Designing a minibinder against a Pseudonocardia phage tail protein

A loop proline, accompanied by small nonpolar side chains and a few acidic ones, marks the site on our target, a phage tail protein from Pseudonocardia. The binder is a helical chain of 74 residues. Every structure here is modelled, so read each effect on binding as a prediction rather than a measurement.

The target: MAATPLNVAEPFSALDGLEVVYVPVIAATTNIPTRVEINAGTDLTSEITAWEGFEVEPGEIEIRRLGKRLRGSIPGEITITSGRLDILADRGNDDVRDVLPDGTVGYIVFMDEGDTPTKLMDIWPVRVNRLSKIRSMENATLLRVRFTHDELPVEDIVIPAAV

The starting binder: SRRSDRRLFNRALPRIARRLRELFPPGTEDWDAYFAYLANSAREAIASGEIKDADDMDAFLDARFRKIRRQLRQ

Folding the sequences together gives this model.
């Protein structure tokens, strides 16, 4: 009897429907938003041109055993690769500068397959460390939002039903 | 303007949540219903011009919470 095969995946990408929402408040200590809290947020999706970070990295403490060639390890400090969003600046200044100025706290919610009930979302508690302008002679002017993280994300949460 | 409307609304949400927490446990049906009511009402009041600045928002929320507290006593 062989191991049960994993399901054959249906691959997808961010171009297929990723939505990113800034949620100003989540009341529950679980950091899981309700439908109404999500609905009160700001959808950043169409304005984001790039992102990086939003990664939990387990640390390791290396161990070396006398007489062994293998270098082992045990769990160490957990770190987060800080999130960054690159967002289009608006010519008329109606853009993310009104949503995520320096020091803003809240949550960045990733919905990899869009805001569809039954699909999954990841919730990232954040504080805006710095919102800065990135000028280019060759590309559109961007607003780069860098975050700090002092809480772990809550991942793979079922999106609540639409109202 | 749309710019100032976004800022005004987003700043109101934590204030709504803070005050509502005094009345209902977060995540309950009552909390959800009142949060949605207050958020939607604030959005509509901003769009109509009833709320133009932070002082208007304070007055708006004070009036709404007085009404809610009155209803809860009945």
């Amino acid at each position: 009897m062989a191991a049960t095969p994993l399901n054959v995946a249906e691959p997808f990408s961010a171009l297929d429907g990723l939505e990113v929402v800034y949620v100003p408040v989540i009341a529950a200590t679980t950091n899981i938003p309700t439908r109404v809290e999500i609905n009160a947020g700001t959808d950043l999706t169409s304005e984001i041109t790039a992102w990086e970070g939003f990664e939990v990295e387990p640390g390791e403490i290396e161990i070396r055993r006398l007489g062994k060639r293998l270098r082992g390890s045990i769990p160490g400090e957990i770190t987060i690769t800080s999130g960054r969003l690159d967002i289009l600046a608006d010519r008329g200044n109606d853009d993310v500068r009104d949503v995520l100025p320096d020091g803003t706290v809240g949550y960045i919610v990733f919905m990899d397959e869009g805001d569809t009930p039954t699909k999954l979302m990841d919730i990232w508690p954040v504080r805006v460390n710095r919102l800065s302008k990135i000028r280019s002679m060759e590309n559109a002017t961007l607003l780069r939002v860098r975050f700090t993280h002092d809480e772990l994300p809550v991942e793979d949460i079922v999106i609540p039903a639409a109202v | 303007s749309r710019r100032s409307d976004r800022r005004l609304f987003n700043r109101a949400l934590p204030r709504i949540a803070r005050r509502l927490r005094e009345l209902f446990p977060p995540g309950t049906e009552d909390w959800d219903a009142y949060f949605a009511y207050l958020a939607n009402s604030a959005r509509e009041a901003i769009a109509s011009g009833e709320i133009k600045d932070a002082d208007d928002m304070d007055a708006f929320l004070d009036a709404r919470f007085r009404k809610i507290r009155r209803q809860l006593r009945q």

Edits are always to the binder. Each variant is made from, and compared with, the best design so far, which we call the reference.

1. A17G removes a methyl group in helix 1 that grazes the target's V25. Is the binder predicted to be weaker or stronger? Much weaker, with no dependable pose. Glycine gives up the contact and tends to loosen a helix, a cost this design apparently cannot absorb.

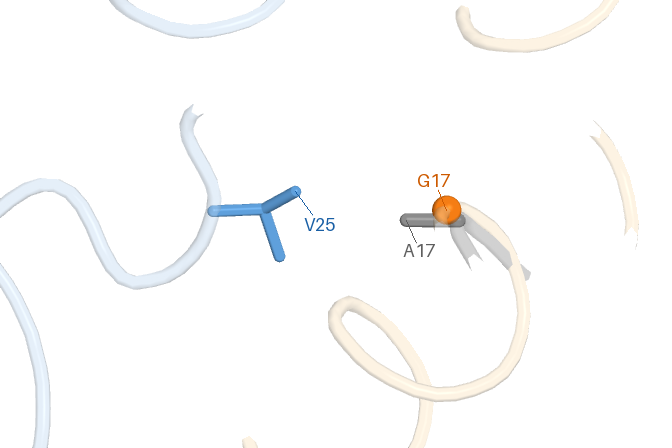
A17G beside the target's V25, with the old side chain gray, the new one orange and target residues blue. Here and below, any dashes link polar atoms that lie close in one sampled model; the description keeps to bonds found in a majority of the models.

2. D32Y replaces a helix 2 aspartate lying against the target's T34 and V36. Is complex formation favoured or disfavoured? Strongly disfavoured in the prediction, which finds no convincing placement. The ring may be too bulky here, or the aspartate may help stabilize the start of its helix.

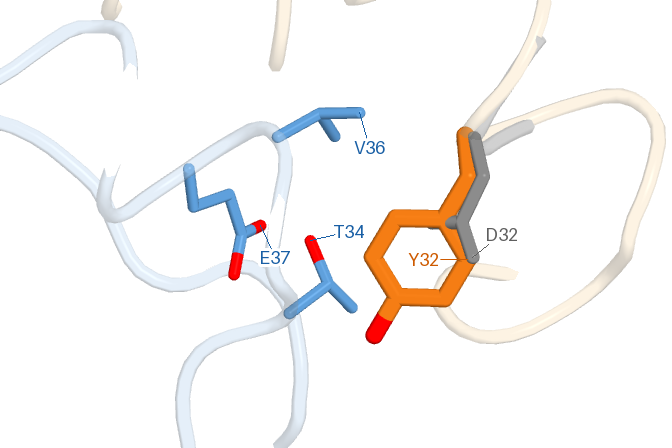
D32Y, overlaid on the reference pose, with the target's T34, V36 and E37.

3. R3A and L13T arrive together in helix 1. R3 forms a salt bridge with the target's D98 and a hydrogen bond to its N93 backbone, while L13 rests on its P24 and A40. Can you say whether the pair raises binding? It doesn't; predicted binding falls steeply and the pose becomes uncertain. Both a charge and a hydrophobic contact are altered, so we cannot yet blame either.

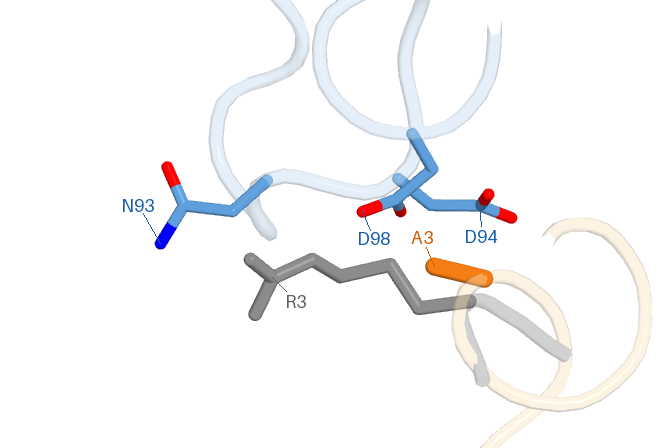
R3A, overlaid on the reference pose, with the target's N93, D94 and D98.

4. R2E reverses the charge of a residue near the N-terminus that pairs with the target's D94. Weaker or stronger? Far weaker, by prediction, and no reliable complex emerges. Repulsion between the glutamate and D94 is a plausible cause.

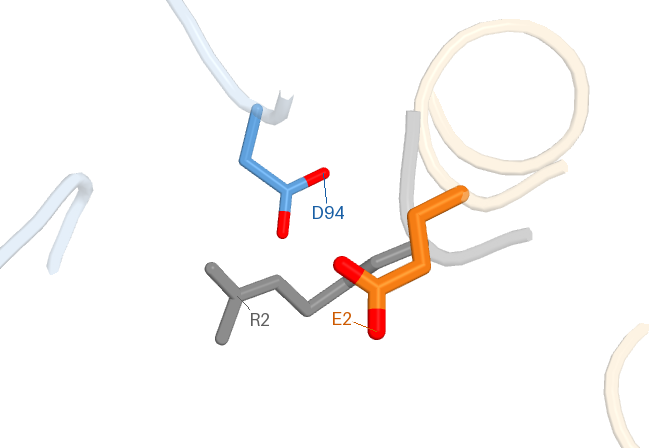
R2E next to the target's D94.

5. P14V replaces a helix 1 proline that has no steady contact with the target. Does this favour or disfavour the complex? The model favours it, and this variant becomes the reference. V14 brushes the target's P24 and V25, and the binder's N10 now meets P24. Valine restores a backbone NH that proline lacks, so a more regular helix may contribute.

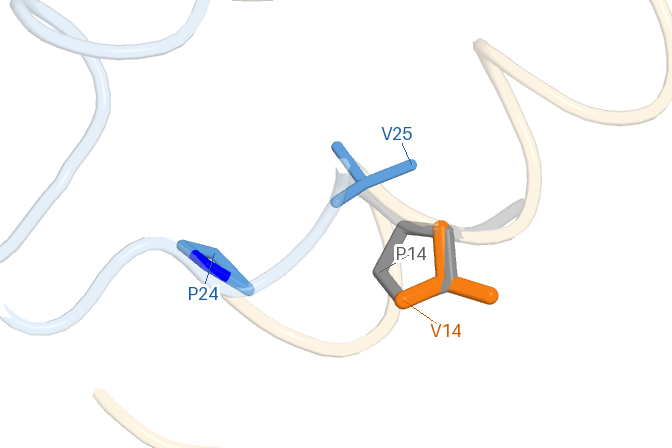
P14V with the target's P24 and V25.

6. R3A now comes alone, trimming an arginine that touches the target's N93, pairs with D98 and lies near the like-charged R97. Does it raise binding? It doesn't; predicted binding is about flat, and the reference stays. A3 still touches D98, though the binder's W31 loses contact with the target's E37. Relief from R97 may offset the lost salt bridge. Suspicion for variant 3 shifts to L13T, although the background has changed.

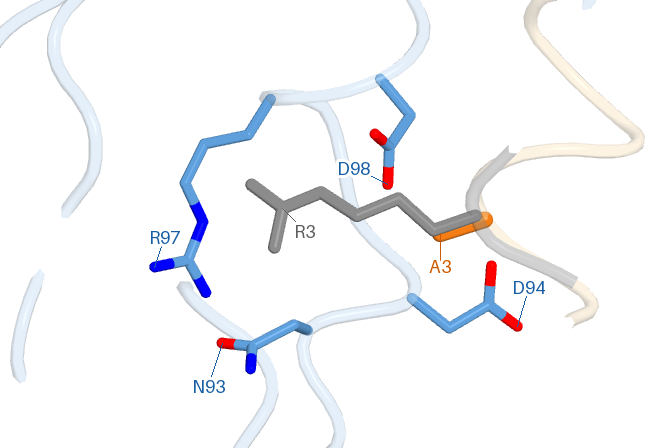
R3A with the target's N93, D94, R97 and D98.

7. R6H exchanges a helix 1 arginine that forms a salt bridge with the target's D94 and leans on D98. Is the binder weaker or stronger? Neither, as modelled, so R6 stays. H6 hydrogen-bonds to D94 and touches D98 and V99, while the binder's R2 and R3 lose their salt bridges and W31 again leaves the target's E37. These exposed ion pairs seem to contribute little.

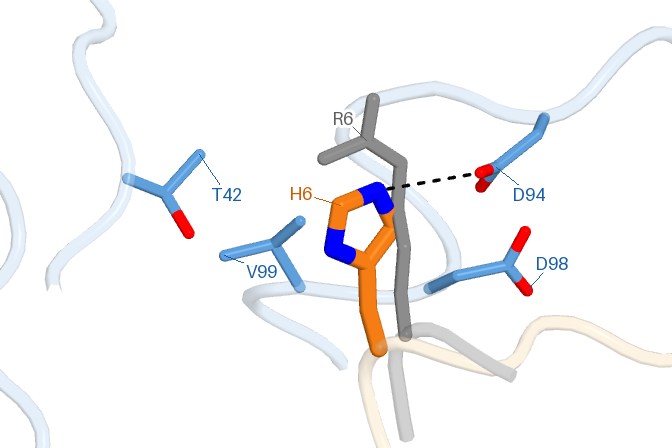
R6H among the target's T42, D94, D98 and V99.

8. D32K puts a long, positive side chain where aspartate sits against the target's V36. Is association favoured or disfavoured? The prediction heavily disfavours it and settles on no clear pose. Tyrosine and lysine are both larger and both lack the negative charge, so size or charge could explain the two results.

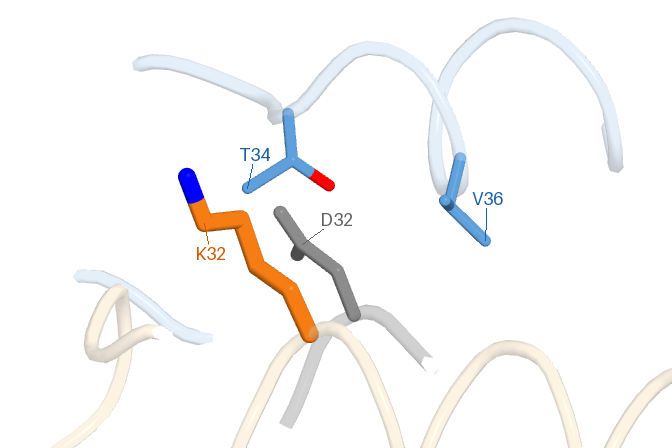
D32K near the target's T34 and V36.

9. P26G and F35I are made together. The loop residue P26 touches the target's A27, and F35 in helix 2 covers its V25, V36 and E37. Would you say binding rises? It is predicted to drop sharply, without a trustworthy pose. A floppier loop or the loss of a broad aromatic face could be responsible; this variant cannot separate them.

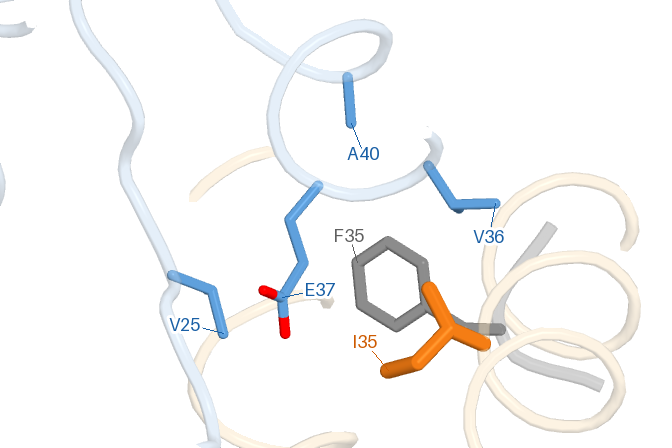
F35I with the target's V25, V36, E37 and A40.

10. L13R replaces the leucine that lies on the target's P24 and A40. Weaker or stronger with arginine? Much weaker in the model, which cannot place the binder with confidence. This nonpolar patch probably accommodates a long, charged side chain poorly.

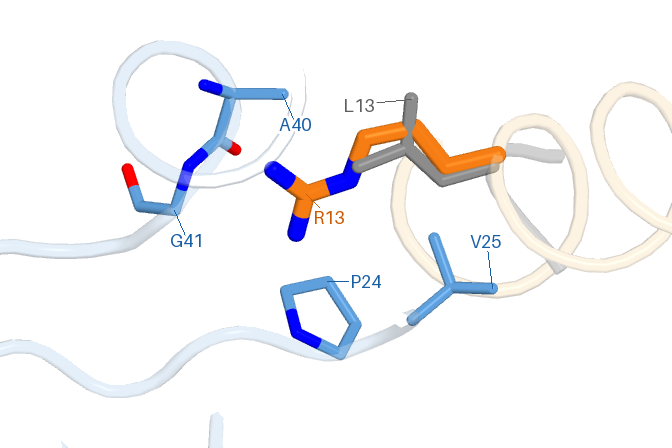
L13R, overlaid on the reference pose, with the target's P24, V25, A40 and G41.

11. R2W puts a large, neutral ring in place of the arginine paired with the target's D94. Is complex formation favoured or disfavoured? Neither; the computed result hardly moves, and the reference is unchanged. W2 only skims D94, and the binder's W31 loses contact with the target's E37. The salt bridge looks dispensable, suggesting that R2E suffers from the negative charge it adds.

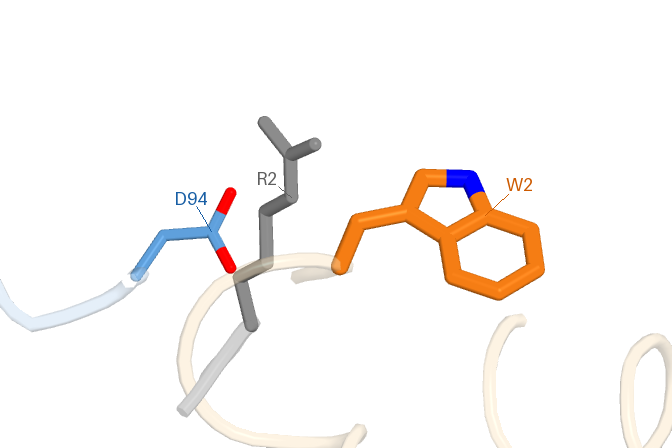
R2W beside the target's D94.

12. W31Y changes a helix 2 tryptophan that lies against the target's A27 and E37. Does binding rise? It does, by a large predicted margin, and we have a new reference. Y31 keeps both contacts and adds a hydrogen bond to E37. The binder's V14, R21 and P26 settle onto the target's P24, A27 and A28 respectively, although R2 loses its salt bridge. A smaller ring with a hydroxyl seems to let the surfaces fit more closely.

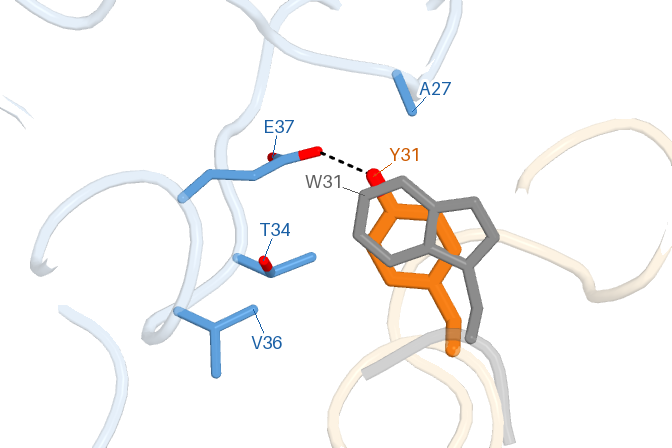
W31Y with the target's A27, T34, V36 and E37.

13. L13I moves the branch point of the side chain resting on the target's P24 and A40. Is this binder weaker or stronger? Neither, the prediction says, and leucine is retained. I13 makes the same contacts, and the binder's R7 gains a salt bridge to the target's D98. Size and nonpolar character appear to matter more than exact shape.

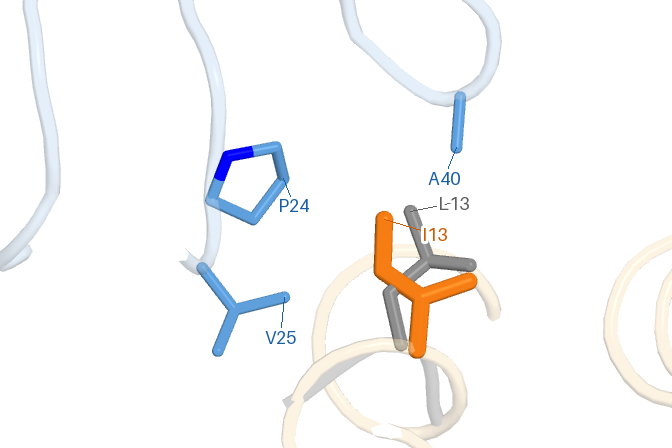
L13I with the target's P24, V25 and A40.

14. A17G returns, together with G27Y. A17 now sits against the target's V25, and the binder's loop residue G27 scarcely reaches the target's T34. Does the pair favour or disfavour the complex? It is predicted to favour it, and both edits enter the reference. G17 lightly touches the target's V25 and A27. Y27 lies against the target's A28, I32 and T34, hydrogen-bonding to T30 and the I32 backbone. Those contacts may outweigh a cost of glycine, or the improved background may tolerate it better; neither edit is tried alone on this reference.

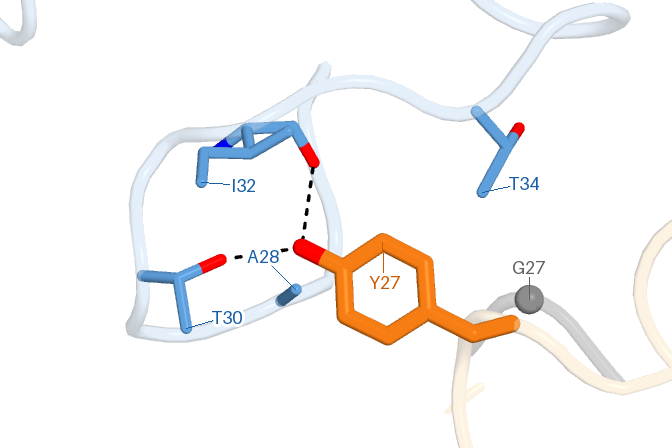
G27Y with the target's A28, T30, I32 and T34.

15. L13E and D32N alter the leucine on the target's P24 and A40 and the aspartate on its V36. Can you say whether they raise binding? They don't; modelled binding falls a long way, leaving no credible pose. A carboxylate on a nonpolar patch would fit the pattern of L13R, but the lost charge at binder position 32 could matter too.

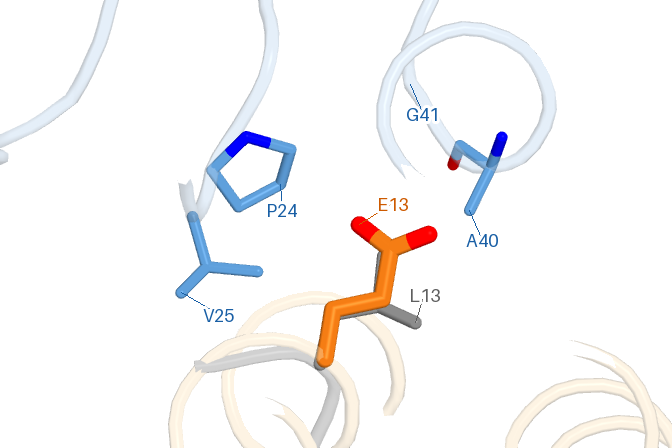
L13E, overlaid on the reference pose, with the target's P24, V25, A40 and G41.

16. R3A is combined with K67E. R3 engages the target's N93 backbone and D98, close to R97, while K67 in helix 3 has no lasting target contact. Weaker or stronger? Neither, in the prediction, so we keep the reference. A3 still meets D98, the binder's R7 no longer rests against it, and E67 stays out of the interface. This agrees with R3 being optional.

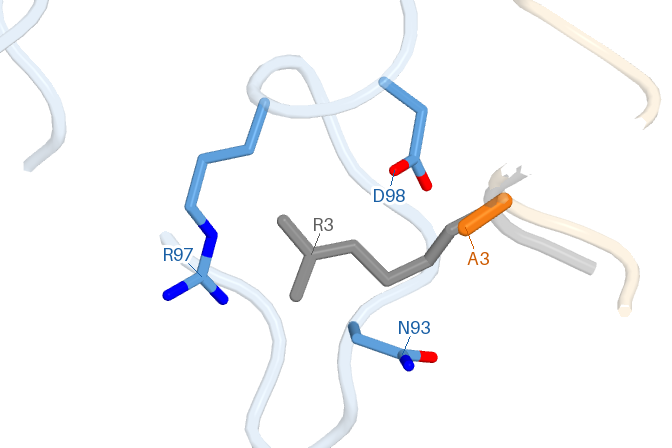
R3A with the target's N93, R97 and D98.

17. N10Q lengthens a helix 1 amide that touches the target's P24. Is complex formation favoured or disfavoured? Neither; it is predicted to be about unaffected, and N10 stays. Q10 keeps P24 and reaches the target's V99, hydrogen-bonding to its backbone. The binder's R6 gains a salt bridge with the target's D98 as R7 eases off it, and V14 meets the target's V25. The contacts do not explain why these additions bring no benefit.

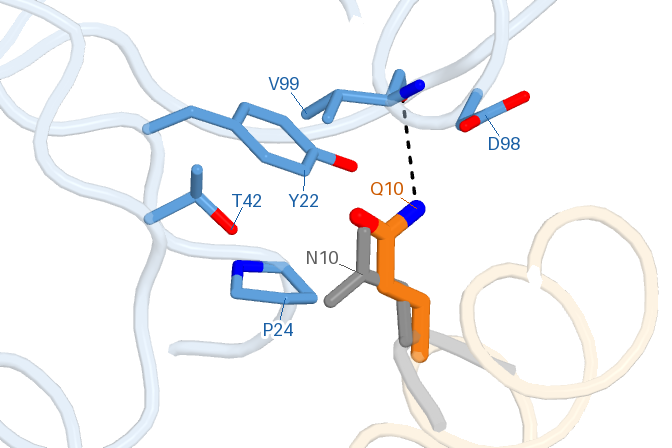
N10Q among the target's Y22, P24, T42, D98 and V99.

The best design overall is variant 14, which carries P14V, A17G, G27Y and W31Y. Its modelled interface is confident, and it is predicted to bind far better than the start.

Its sequence: SRRSDRRLFNRALVRIGRRLRELFPPYTEDYDAYFAYLANSAREAIASGEIKDADDMDAFLDARFRKIRRQLRQ

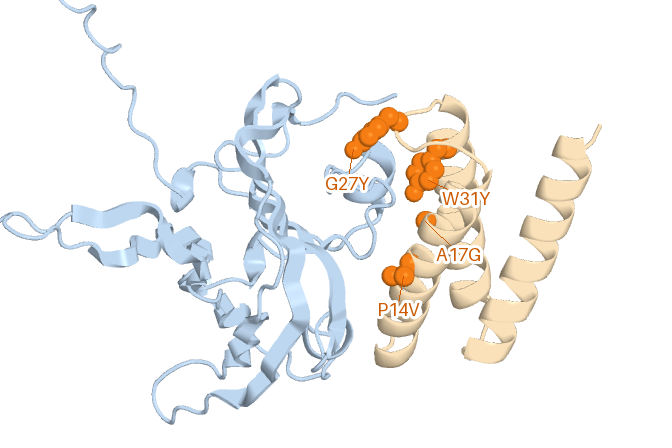
The final complex, with the target pale blue, the binder pale orange and side chains that differ from the start as orange spheres.

What does this target want from a binder? The predictions favour nonpolar cover for its P24, V25 and A40: leucine or isoleucine at binder position 13, with valine rather than proline at 14. They favour tyrosine at binder position 31, hydrogen-bonded to the target's E37. The best design also lays Y27 along the target's loop from A28 to T34 and keeps F35 over its V25 and V36, though neither residue is tested alone. Aspartate remains the preferred choice at binder position 32.

The binder's arginines at 2, 3 and 6, facing the target's D94 and D98, each appear replaceable, but the predictions warn against glutamate at 2. They also argue against a charge at 13, against tyrosine or lysine at 32, and against assuming that glycine at 17 is harmless without the accompanying edits.